This site poses a problem of mixed chemistry. Its leucine, valine and aromatic side chains lie among arginines and small loop residues, so a binder has to cover greasy surface while also accommodating charges and exposed backbone. The target is a helix-turn-helix domain-containing protein from Nocardioides, and the binder is an 86-residue minibinder with four helices. All structures and binding effects here are computed, not measured.

Target sequence: MPADSFDPDVKEAARARLRARAEETRRKASPELTARQVAGLLGCPVSRVIDWAGSEALYAFASEEGLRFPEWQFPDGQRVPYLDLVLPSFGAATRHPYTVEGFLADVPHEELDDLTAVQWLIRGGHPEPVVQLAMSVARGF

Starting binder: SSYSGLSAEEILKKIKKELEELREKLKEEGYSEKEIDKKVDEKKIEIAKEVGPVELDKLFNYVEKNGGKLKYKFFLLFLQFYILER

Folding the sequences together gives this model.
Amino acid sequence: MPADSFDPDVKEAARARLRARAEETRRKASPELTARQVAGLLGCPVSRVIDWAGSEALYAFASEEGLRFPEWQFPDGQRVPYLDLVLPSFGAATRHPYTVEGFLADVPHEELDDLTAVQWLIRGGHPEPVVQLAMSVARGF
Amino acid sequence: SSYSGLSAEEILKKIKKELEELREKLKEEGYSEKEIDKKVDEKKIEIAKEVGPVELDKLFNYVEKNGGKLKYKFFLLFLQFYILER
């Protein structure tokens, strides 16, 4: 077992399995919208979308062609509330778009009555349990 | 690396201990929570440079088989993309 980490063939096999995991994650991830697409979806000016990205009321990440907004934050064409309270709990190591989506949109949490954070918030759930859970998960390791 | 030869459980415990000790030290030194979070994130990046693909694959298998805590899953995702994207 210890020598396996130095064996080039074992390293390459492990890397291939990791690459397959990453590709599945990308394949399953929410579509990424432009600011114009978000504005159209929400029926608001693009400037409003940009303002929300700046205040962390929407989650956005930079790409070569501008800001991208994962679609998970717009269930039924509505913004998930309280993201500006939740998103600051994610530090640089945990703010990767797939980590944020996994925590907020993909995984149900026992603390949220087995709902995802998105489901909990859109149904009127209080944001504080989500904030505490995010801090515990993103910072506890 | 300092993780070679360790079981998945031992690697996780070692990482957790290192990060907890760093947080305690920084709190004692008077840093704000925001600055502590930033420095801990930088330490996680240093850890990612030492955790190779063999160790990470072992960690994924362990966490998946043992019903690991969600924070381990998210940390492993960070390591995965760091290792594959650099």
């Amino acid at each position: 077992m210890p020598a396996d980490s130095f064996d080039p063939d074992v390293k390459e096999a492990a890397r291939a399995r990791l690459r397959a995991r990453a590709e599945e994650t990308r394949r399953k991830a929410s579509p990424e919208l432009t600011a114009r697409q978000v504005a159209g979806l929400l029926g608001c000016p693009v400037s409003r979308v940009i303002d929300w990205a700046g205040s962390e009321a929407l989650y956005a990440f930079a790409s070569e062609e501008g800001l991208r907004f994962p679609e998970w934050q717009f269930p039924d064409g509505q913004r998930v509330p309280y993201l500006d309270l939740v998103l600051p709990s994610f530090g640089a190591a945990t703010r990767h778009p797939y980590t944020v989506e996994g925590f907020l949109a993909d995984v149900p949490h026992e603390e949220l009555d087995d709902l995802t954070a998105v489901q909990w918030l859109i149904r009127g759930g209080h944001p504080e349990p989500v904030v505490q859970l995010a801090m515990s998960v993103a910072r506890g390791f | 690396s300092s993780y070679s030869g360790l079981s998945a459980e031992e690697i996780l415990k070692k990482i957790k201990k290192e990060l907890e000790e760093l947080r305690e030290k920084l709190k004692e030194e008077g840093y704000s929570e925001k600055e502590i979070d930033k420095k801990v994130d930088e330490k996680k990046i240093e850890i990612a440079k030492e955790v190779g693909p063999v160790e990470l694959d072992k960690l994924f298998n362990y966490v998946e088989k043992n019903g690991g805590k969600l924070k381990y899953k998210f940390f492993l995702l960070f390591l995965q993309f760091y290792i594959l994207e650099r």

Each variant is built from and compared with the parent sequence, meaning the best design up to that point.

Q: What happens when binder Leu70, in helix 4, is changed to Lys?

A: Predicted binding is essentially unchanged. Leucine rests against target Val107. Lysine keeps that contact, packs against and hydrogen-bonds to target His109, and forms a salt bridge with target Glu111. These polar additions may only repay the cost of pulling the groups out of water. The parent sequence keeps Leu70.

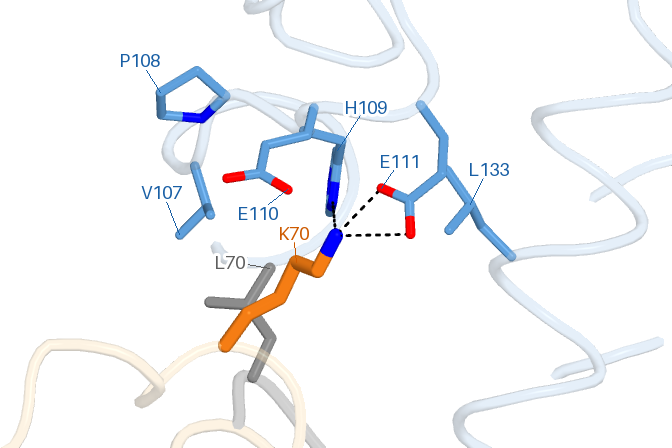
Leu70 to Lys near target Val107, His109 and Glu111, with the old side chain gray, the new one orange and target residues blue. Dashes in these pictures mark polar contacts in a single prediction; the text follows the consensus of the predictions, so the two can differ.

Q: How does binder Leu84 to Ile, further along helix 4, fare?

A: The predicted effect is neutral. Both isomers lie against target Leu18 and Arg19, so this patch appears to accept either branching pattern. Leu84 stays.

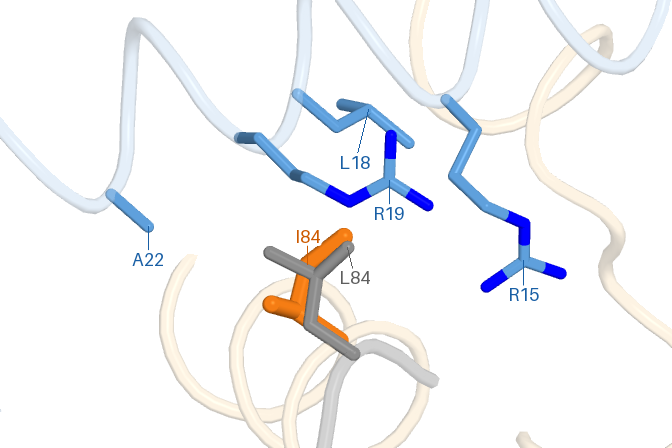
Leu84 to Ile beside target Leu18 and Arg19.

Q: What does binder Asp57 to Glu do in helix 3?

A: It leaves predicted binding about where it was. Aspartate forms a salt bridge with target Arg17. The longer glutamate preserves it and adds packing against target Ala14 and Arg17. Either acid seems able to supply the charge pairing, and Asp57 is retained.

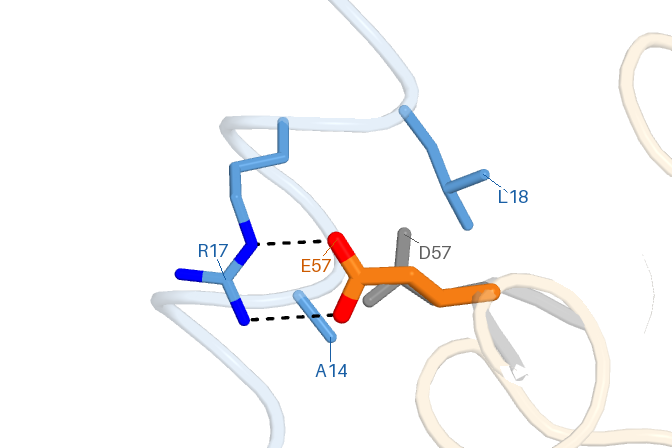
Asp57 to Glu with target Ala14, Arg17 and Leu18.

Q: What about binder Leu70 to Gln?

A: The variant is expected to bind about as well as the parent sequence. Glutamine takes over leucine's contact with target Val107, which apparently does not require a fully hydrophobic partner. Elsewhere, binder Lys16 reaches target Phe141 and binder Glu85 hydrogen-bonds to target His96, with no net benefit. The swap is not kept.

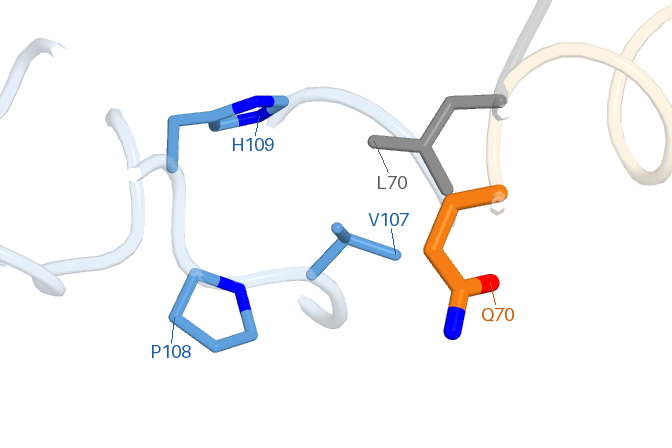
Leu70 to Gln near target Val107, Pro108 and His109.

Q: What follows from pairing binder Asp57 to Thr with Phe75 to Ile in helix 4?

A: Predicted binding is reduced. The short, neutral threonine loses the salt bridge to target Arg17 and only grazes that helix. Isoleucine still meets target Phe141, as phenylalanine does, but without an aromatic ring. Binder Phe81 also loses contact with target Ala22. Either swap could be responsible, and both are dropped.

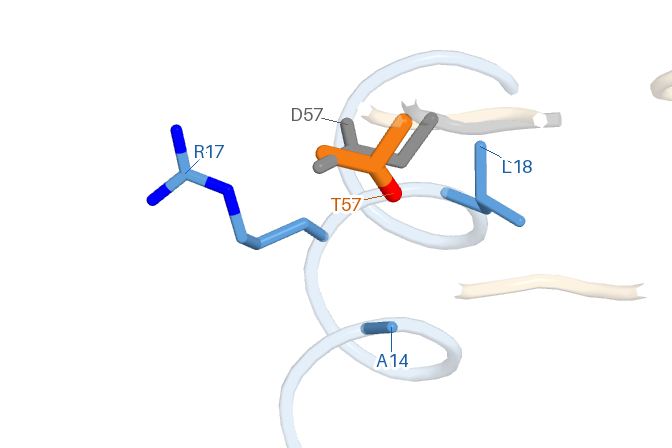
Asp57 to Thr facing target Ala14, Arg17 and Leu18.

Q: How do binder Pro53 to Gly, in helix 3, and Phe74 to Tyr, in helix 4, work together?

A: The predicted effect is negative. Proline sits against target Ala14 and Arg15, whereas glycine hardly reaches the surface. Tyrosine keeps phenylalanine's contacts with target Thr99, Gly102 and Phe103, adds Val137, and hydrogen-bonds to the backbone of Gly102 and Phe103. Other polar contacts appear, but binder Phe81 comes away from target Ala22 and Tyr98. Lost packing may outweigh the new bonds, though the swaps cannot be judged separately. Neither is kept.

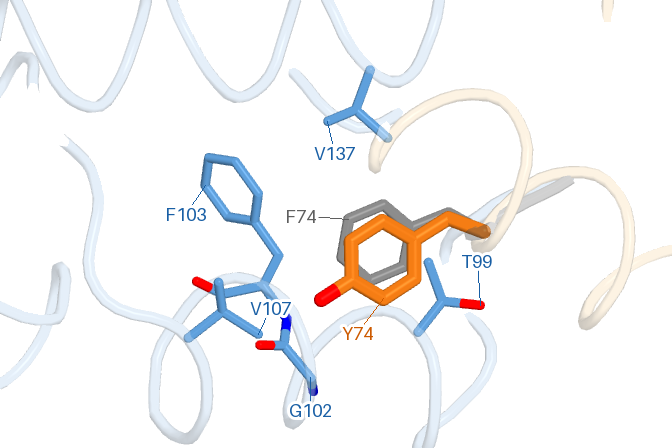
Phe74 to Tyr among target Thr99, Gly102, Phe103 and Val137.

Q: What is the effect of binder Ile83 to Asn in helix 4?

A: Predicted binding holds steady. Isoleucine only brushes target Arg15, and asparagine has no lasting target contact, so there is probably little to lose. Binder Glu33 gains a salt bridge to target Arg139 and binder Glu85 a hydrogen bond to target His96, without shifting the outcome. Ile83 remains.

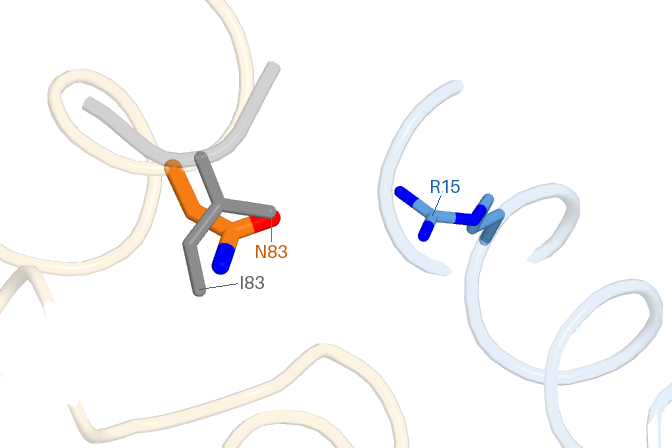
Ile83 to Asn near target Arg15.

Q: What happens with binder Gln80 to Leu, one turn earlier?

A: Predicted binding is improved. Glutamine rests on target Ala22, while leucine spreads across target Leu18, Arg21 and Ala22. Binder Asp57 also settles against target Ala14. A leucine, an alanine and the hydrocarbon stem of an arginine make a largely nonpolar surface, which plausibly suits leucine better than an amide. Leu80 enters the parent sequence.

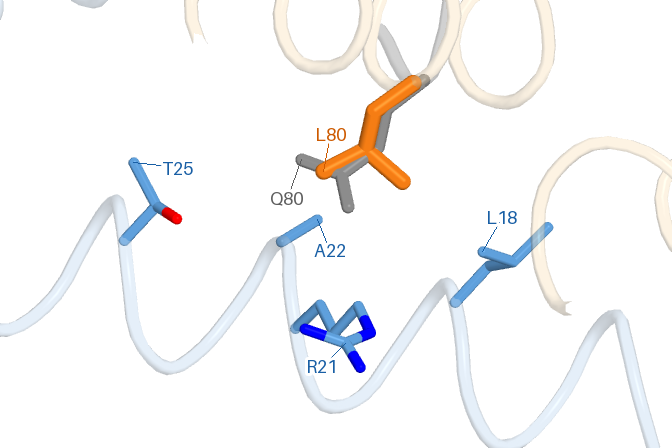
Gln80 to Leu against target Leu18, Arg21 and Ala22.

Q: How does binder Phe60 to Lys, in helix 3, turn out?

A: The predicted effect is strongly negative. Phenylalanine covers target Leu18 and Arg21. With lysine, the binder cannot be placed reliably, so its new contacts are unknown. A likely explanation is that the swap removes a hydrophobic anchor and brings positive charge toward target Arg17 and Arg21. Phe60 stays.

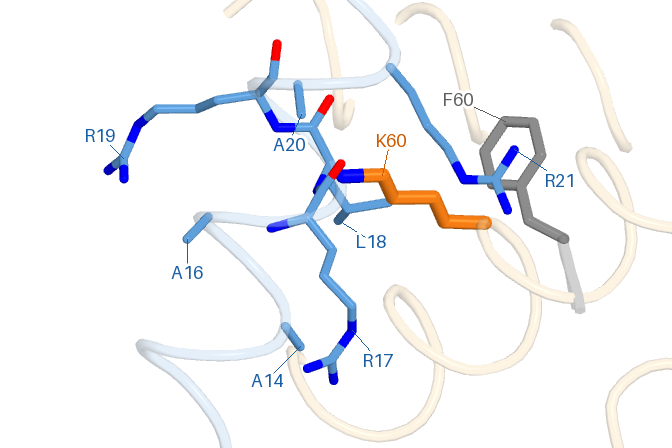
Phe60 to Lys, overlaid on the parent sequence's pose, near target Arg17, Leu18 and Arg21.

Q: What does binder Leu70 to Pro do?

A: There is no clear change in predicted binding. Proline retains only a glancing touch of target Val107, and binder Lys71 loses its packing on target Phe141. With lysine, glutamine and proline all tolerated, position 70 seems to contribute little. Leucine is left in place.

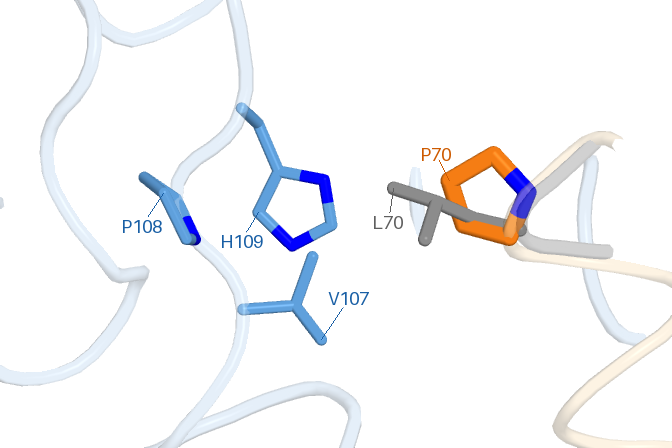
Leu70 to Pro beside target Val107, Pro108 and His109.

Q: What comes of binder Leu12 to Phe in helix 1?

A: The predicted effect is neutral. Both side chains lie against target Phe141, at the end of the target chain. An aromatic ring appears to offer no advantage over leucine's nonpolar surface, so Leu12 is retained.

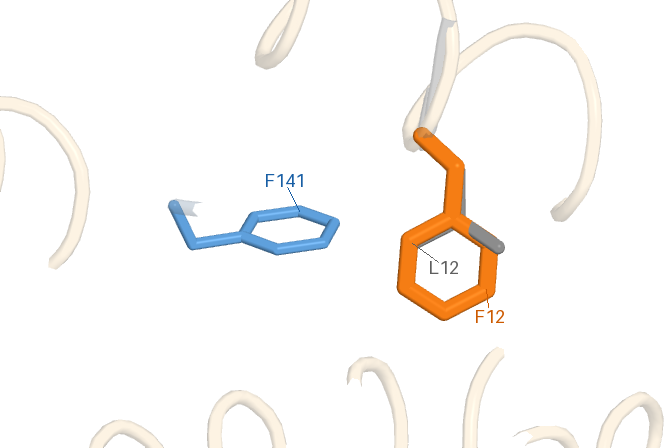
Leu12 to Phe next to target Phe141.

Q: How about binder Phe78 to Ile in helix 4?

A: This variant is expected to be a weaker binder. Phenylalanine contacts target Ala93, and isoleucine contacts both Ala93 and Thr94, so the contacts alone do not explain the decline. The broad ring may fill the space beside this loop better, or support the binder's own fold. The swap is discarded.

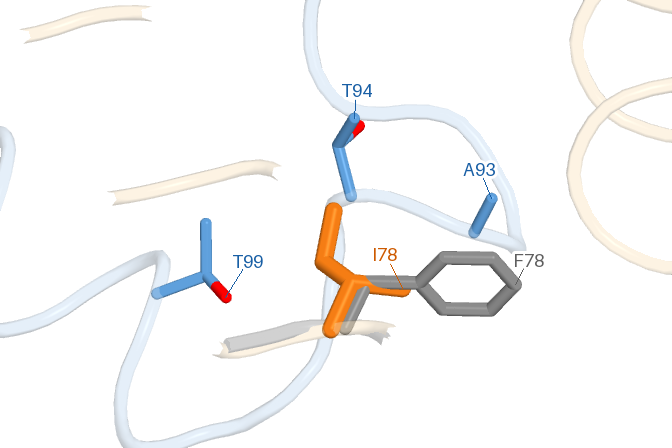
Phe78 to Ile near target Ala93, Thr94 and Thr99.

Q: What does binder Ile83 to Gln bring?

A: Predicted binding is about the same. A faint contact with target Arg15 gives way to a faint one with target Leu18, and binder Lys71 slips off target Phe141. As with asparagine, the result suggests that position 83 is peripheral. The parent sequence is unchanged.

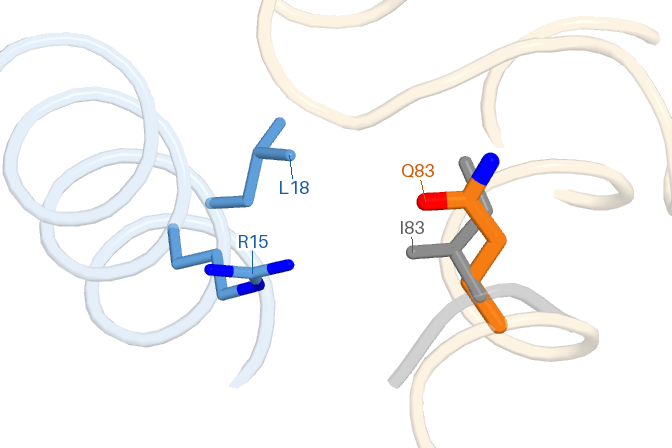
Ile83 to Gln near target Arg15 and Leu18.

Q: What happens when binder Tyr72 to Ile is combined with Leu77 to Arg, both in helix 4?

A: The predicted effect is positive. Leu77 only skims target Thr25 and Thr99, whereas arginine packs against target Tyr98 and hydrogen-bonds to its backbone, a natural job for a long side chain tipped with donors. At position 72, tyrosine's packing on target Phe141 dwindles to a light touch. Binder Lys71 also gains contact with target Ser136. The gain belongs to the pair, since neither swap is tested alone, and both are carried forward.

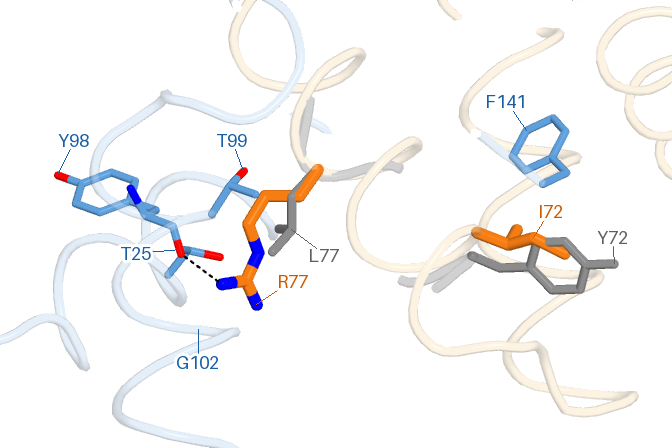
Leu77 to Arg and Tyr72 to Ile, with target Thr25, Tyr98, Thr99 and Phe141.

Q: What is the result of binder Ile45 to Val in helix 2?

A: The variant is expected to be a stronger binder. Isoleucine scarcely meets target Ala92, while the smaller valine sits against target Ala93. Binder Asp41 now packs on target Thr94 and hydrogen-bonds to both its backbone and its side chain. In exchange, binder Lys44 and Phe78 leave target Ala93, and binder Lys71 leaves target Ser136. Trimming one carbon may let the target loop settle into a better fit. Val45 joins the parent sequence.

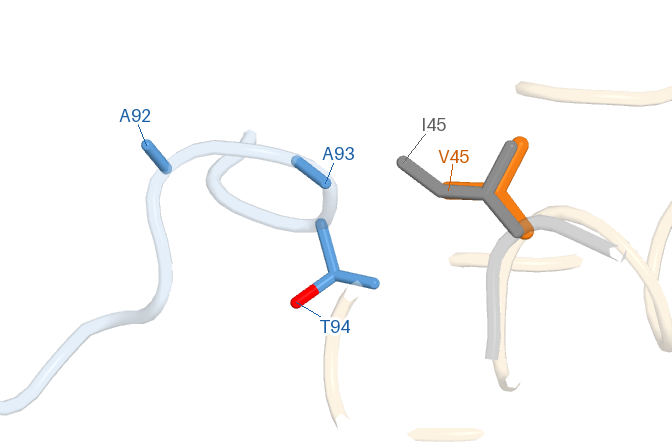
Ile45 to Val beside target Ala92, Ala93 and Thr94.

Q: How does binder Leu12 to Lys compare?

A: Predicted binding is sharply reduced. Lysine still lies against target Phe141, but it brings a charge where leucine and phenylalanine are both nonpolar, which may disturb the hydrophobic cluster around that ring. Despite gains elsewhere, binder Asp37 stops packing on target Arg139, and hydrogen bonds disappear between binder Asp41 and the target Thr94 backbone and between binder Ser4 and target Ser5. Leu12 stays.

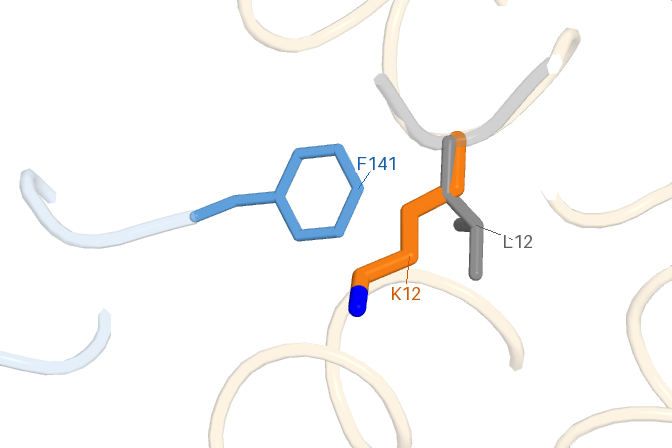
Leu12 to Lys next to target Phe141.

Q: What does binder Arg77 to His do?

A: The predicted effect is large and negative. In the parent sequence, arginine now lies along target Thr25, Tyr98 and Thr99 and bonds to the Tyr98 backbone. Histidine merely grazes Thr25. Binder Asp41 also loses its hydrogen bonds to target Thr94, and new contacts from binder Lys44 and Lys71 do not compensate. Histidine, like the original leucine, seems to lack the reach for this spot. Arg77 is kept.

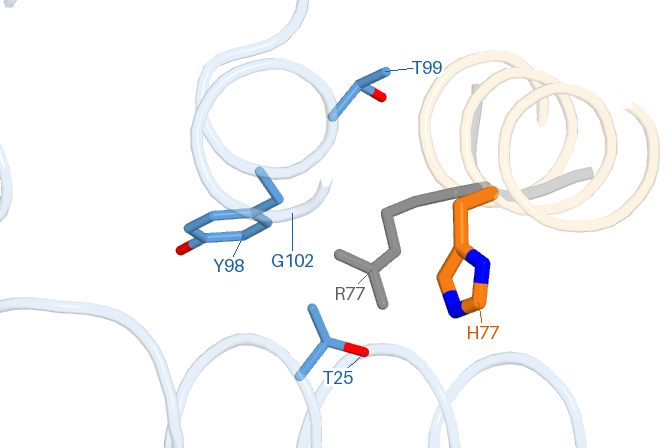
Arg77 to His near target Thr25, Tyr98 and Thr99.

Q: What follows from binder Glu42 to Asp in helix 2?

A: Predicted binding is reduced. Glutamate touches target Ala93 only lightly, and aspartate makes no stable contact. Next door, binder Asp41 loses its packing and hydrogen bonds with target Thr94, while binder Lys44 and Phe78 return to target Ala93. The effect is probably indirect, perhaps because aspartate favors a helix less and alters how the target loop sits. Glu42 remains.

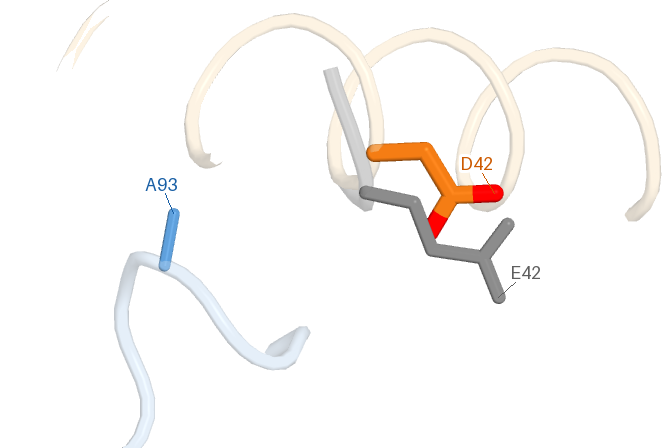
Glu42 to Asp near target Ala93.

Q: How does binder Ile15 to Thr, in helix 1, fare?

A: It is expected to be a weaker binder. Isoleucine presses against target Phe141, which the smaller, more polar threonine hardly reaches. Binder Asp41 also loses hydrogen bonds to the backbone of target Ala93 and Thr94, and binder Ser4 loses its bond to target Ser5. A thinner hydrophobic lining around Phe141 is a plausible cause. Ile15 is retained.

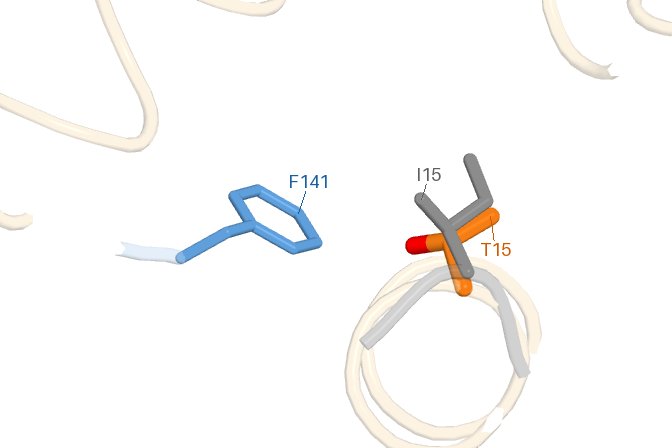
Ile15 to Thr next to target Phe141.

The best design overall carries Ile45 to Val, Tyr72 to Ile, Leu77 to Arg and Gln80 to Leu. Its predicted binding is far better than that of the starting binder, and its interface is modelled with confidence.

Final binder: SSYSGLSAEEILKKIKKELEELREKLKEEGYSEKEIDKKVDEKKVEIAKEVGPVELDKLFNYVEKNGGKLKIKFFLRFLLFYILER

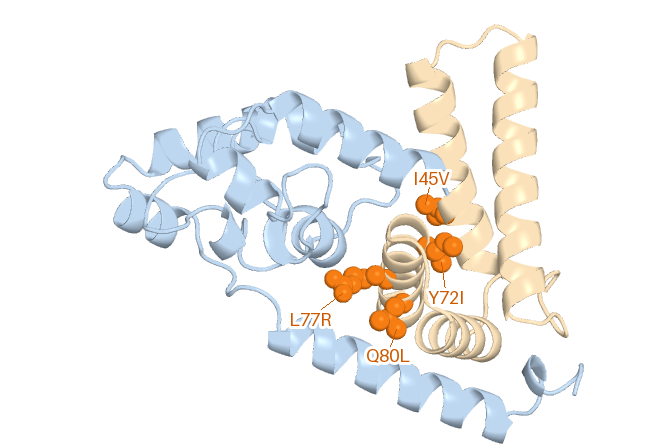
The whole final complex, with the target pale blue, the binder pale orange and side chains that differ from the start as orange spheres.

For this target, the predictions favor nonpolar cover in two main places. Along the target helix bearing Leu18, Arg21 and Ala22, they favor binder Phe60 and Leu80, with leucine or isoleucine at 84. Around target Phe141, they favor binder Ile15 and either leucine or phenylalanine at 12. Binder Phe78 is preferred to isoleucine, and Phe74 and Phe81 add aromatic packing in the final model, though their individual worth is untested.

The favored polar contacts depend on reach and placement. Binder Arg77 extends to the backbone of target Tyr98, and either acid at binder position 57 pairs with target Arg17. Binder Asp41 holds the target loop from Ala92 to Thr94, an arrangement that appears to benefit from a compact Val45 and from Glu42 on the same binder helix.

The predictions disfavor lysine at binder positions 12 and 60, histidine at 77, threonine at 15 and aspartate at 42, as well as the pairs Thr57 with Ile75 and Gly53 with Tyr74. Positions 70 and 83 accept every swap tried, and even a new salt bridge at 70 brings no predicted gain.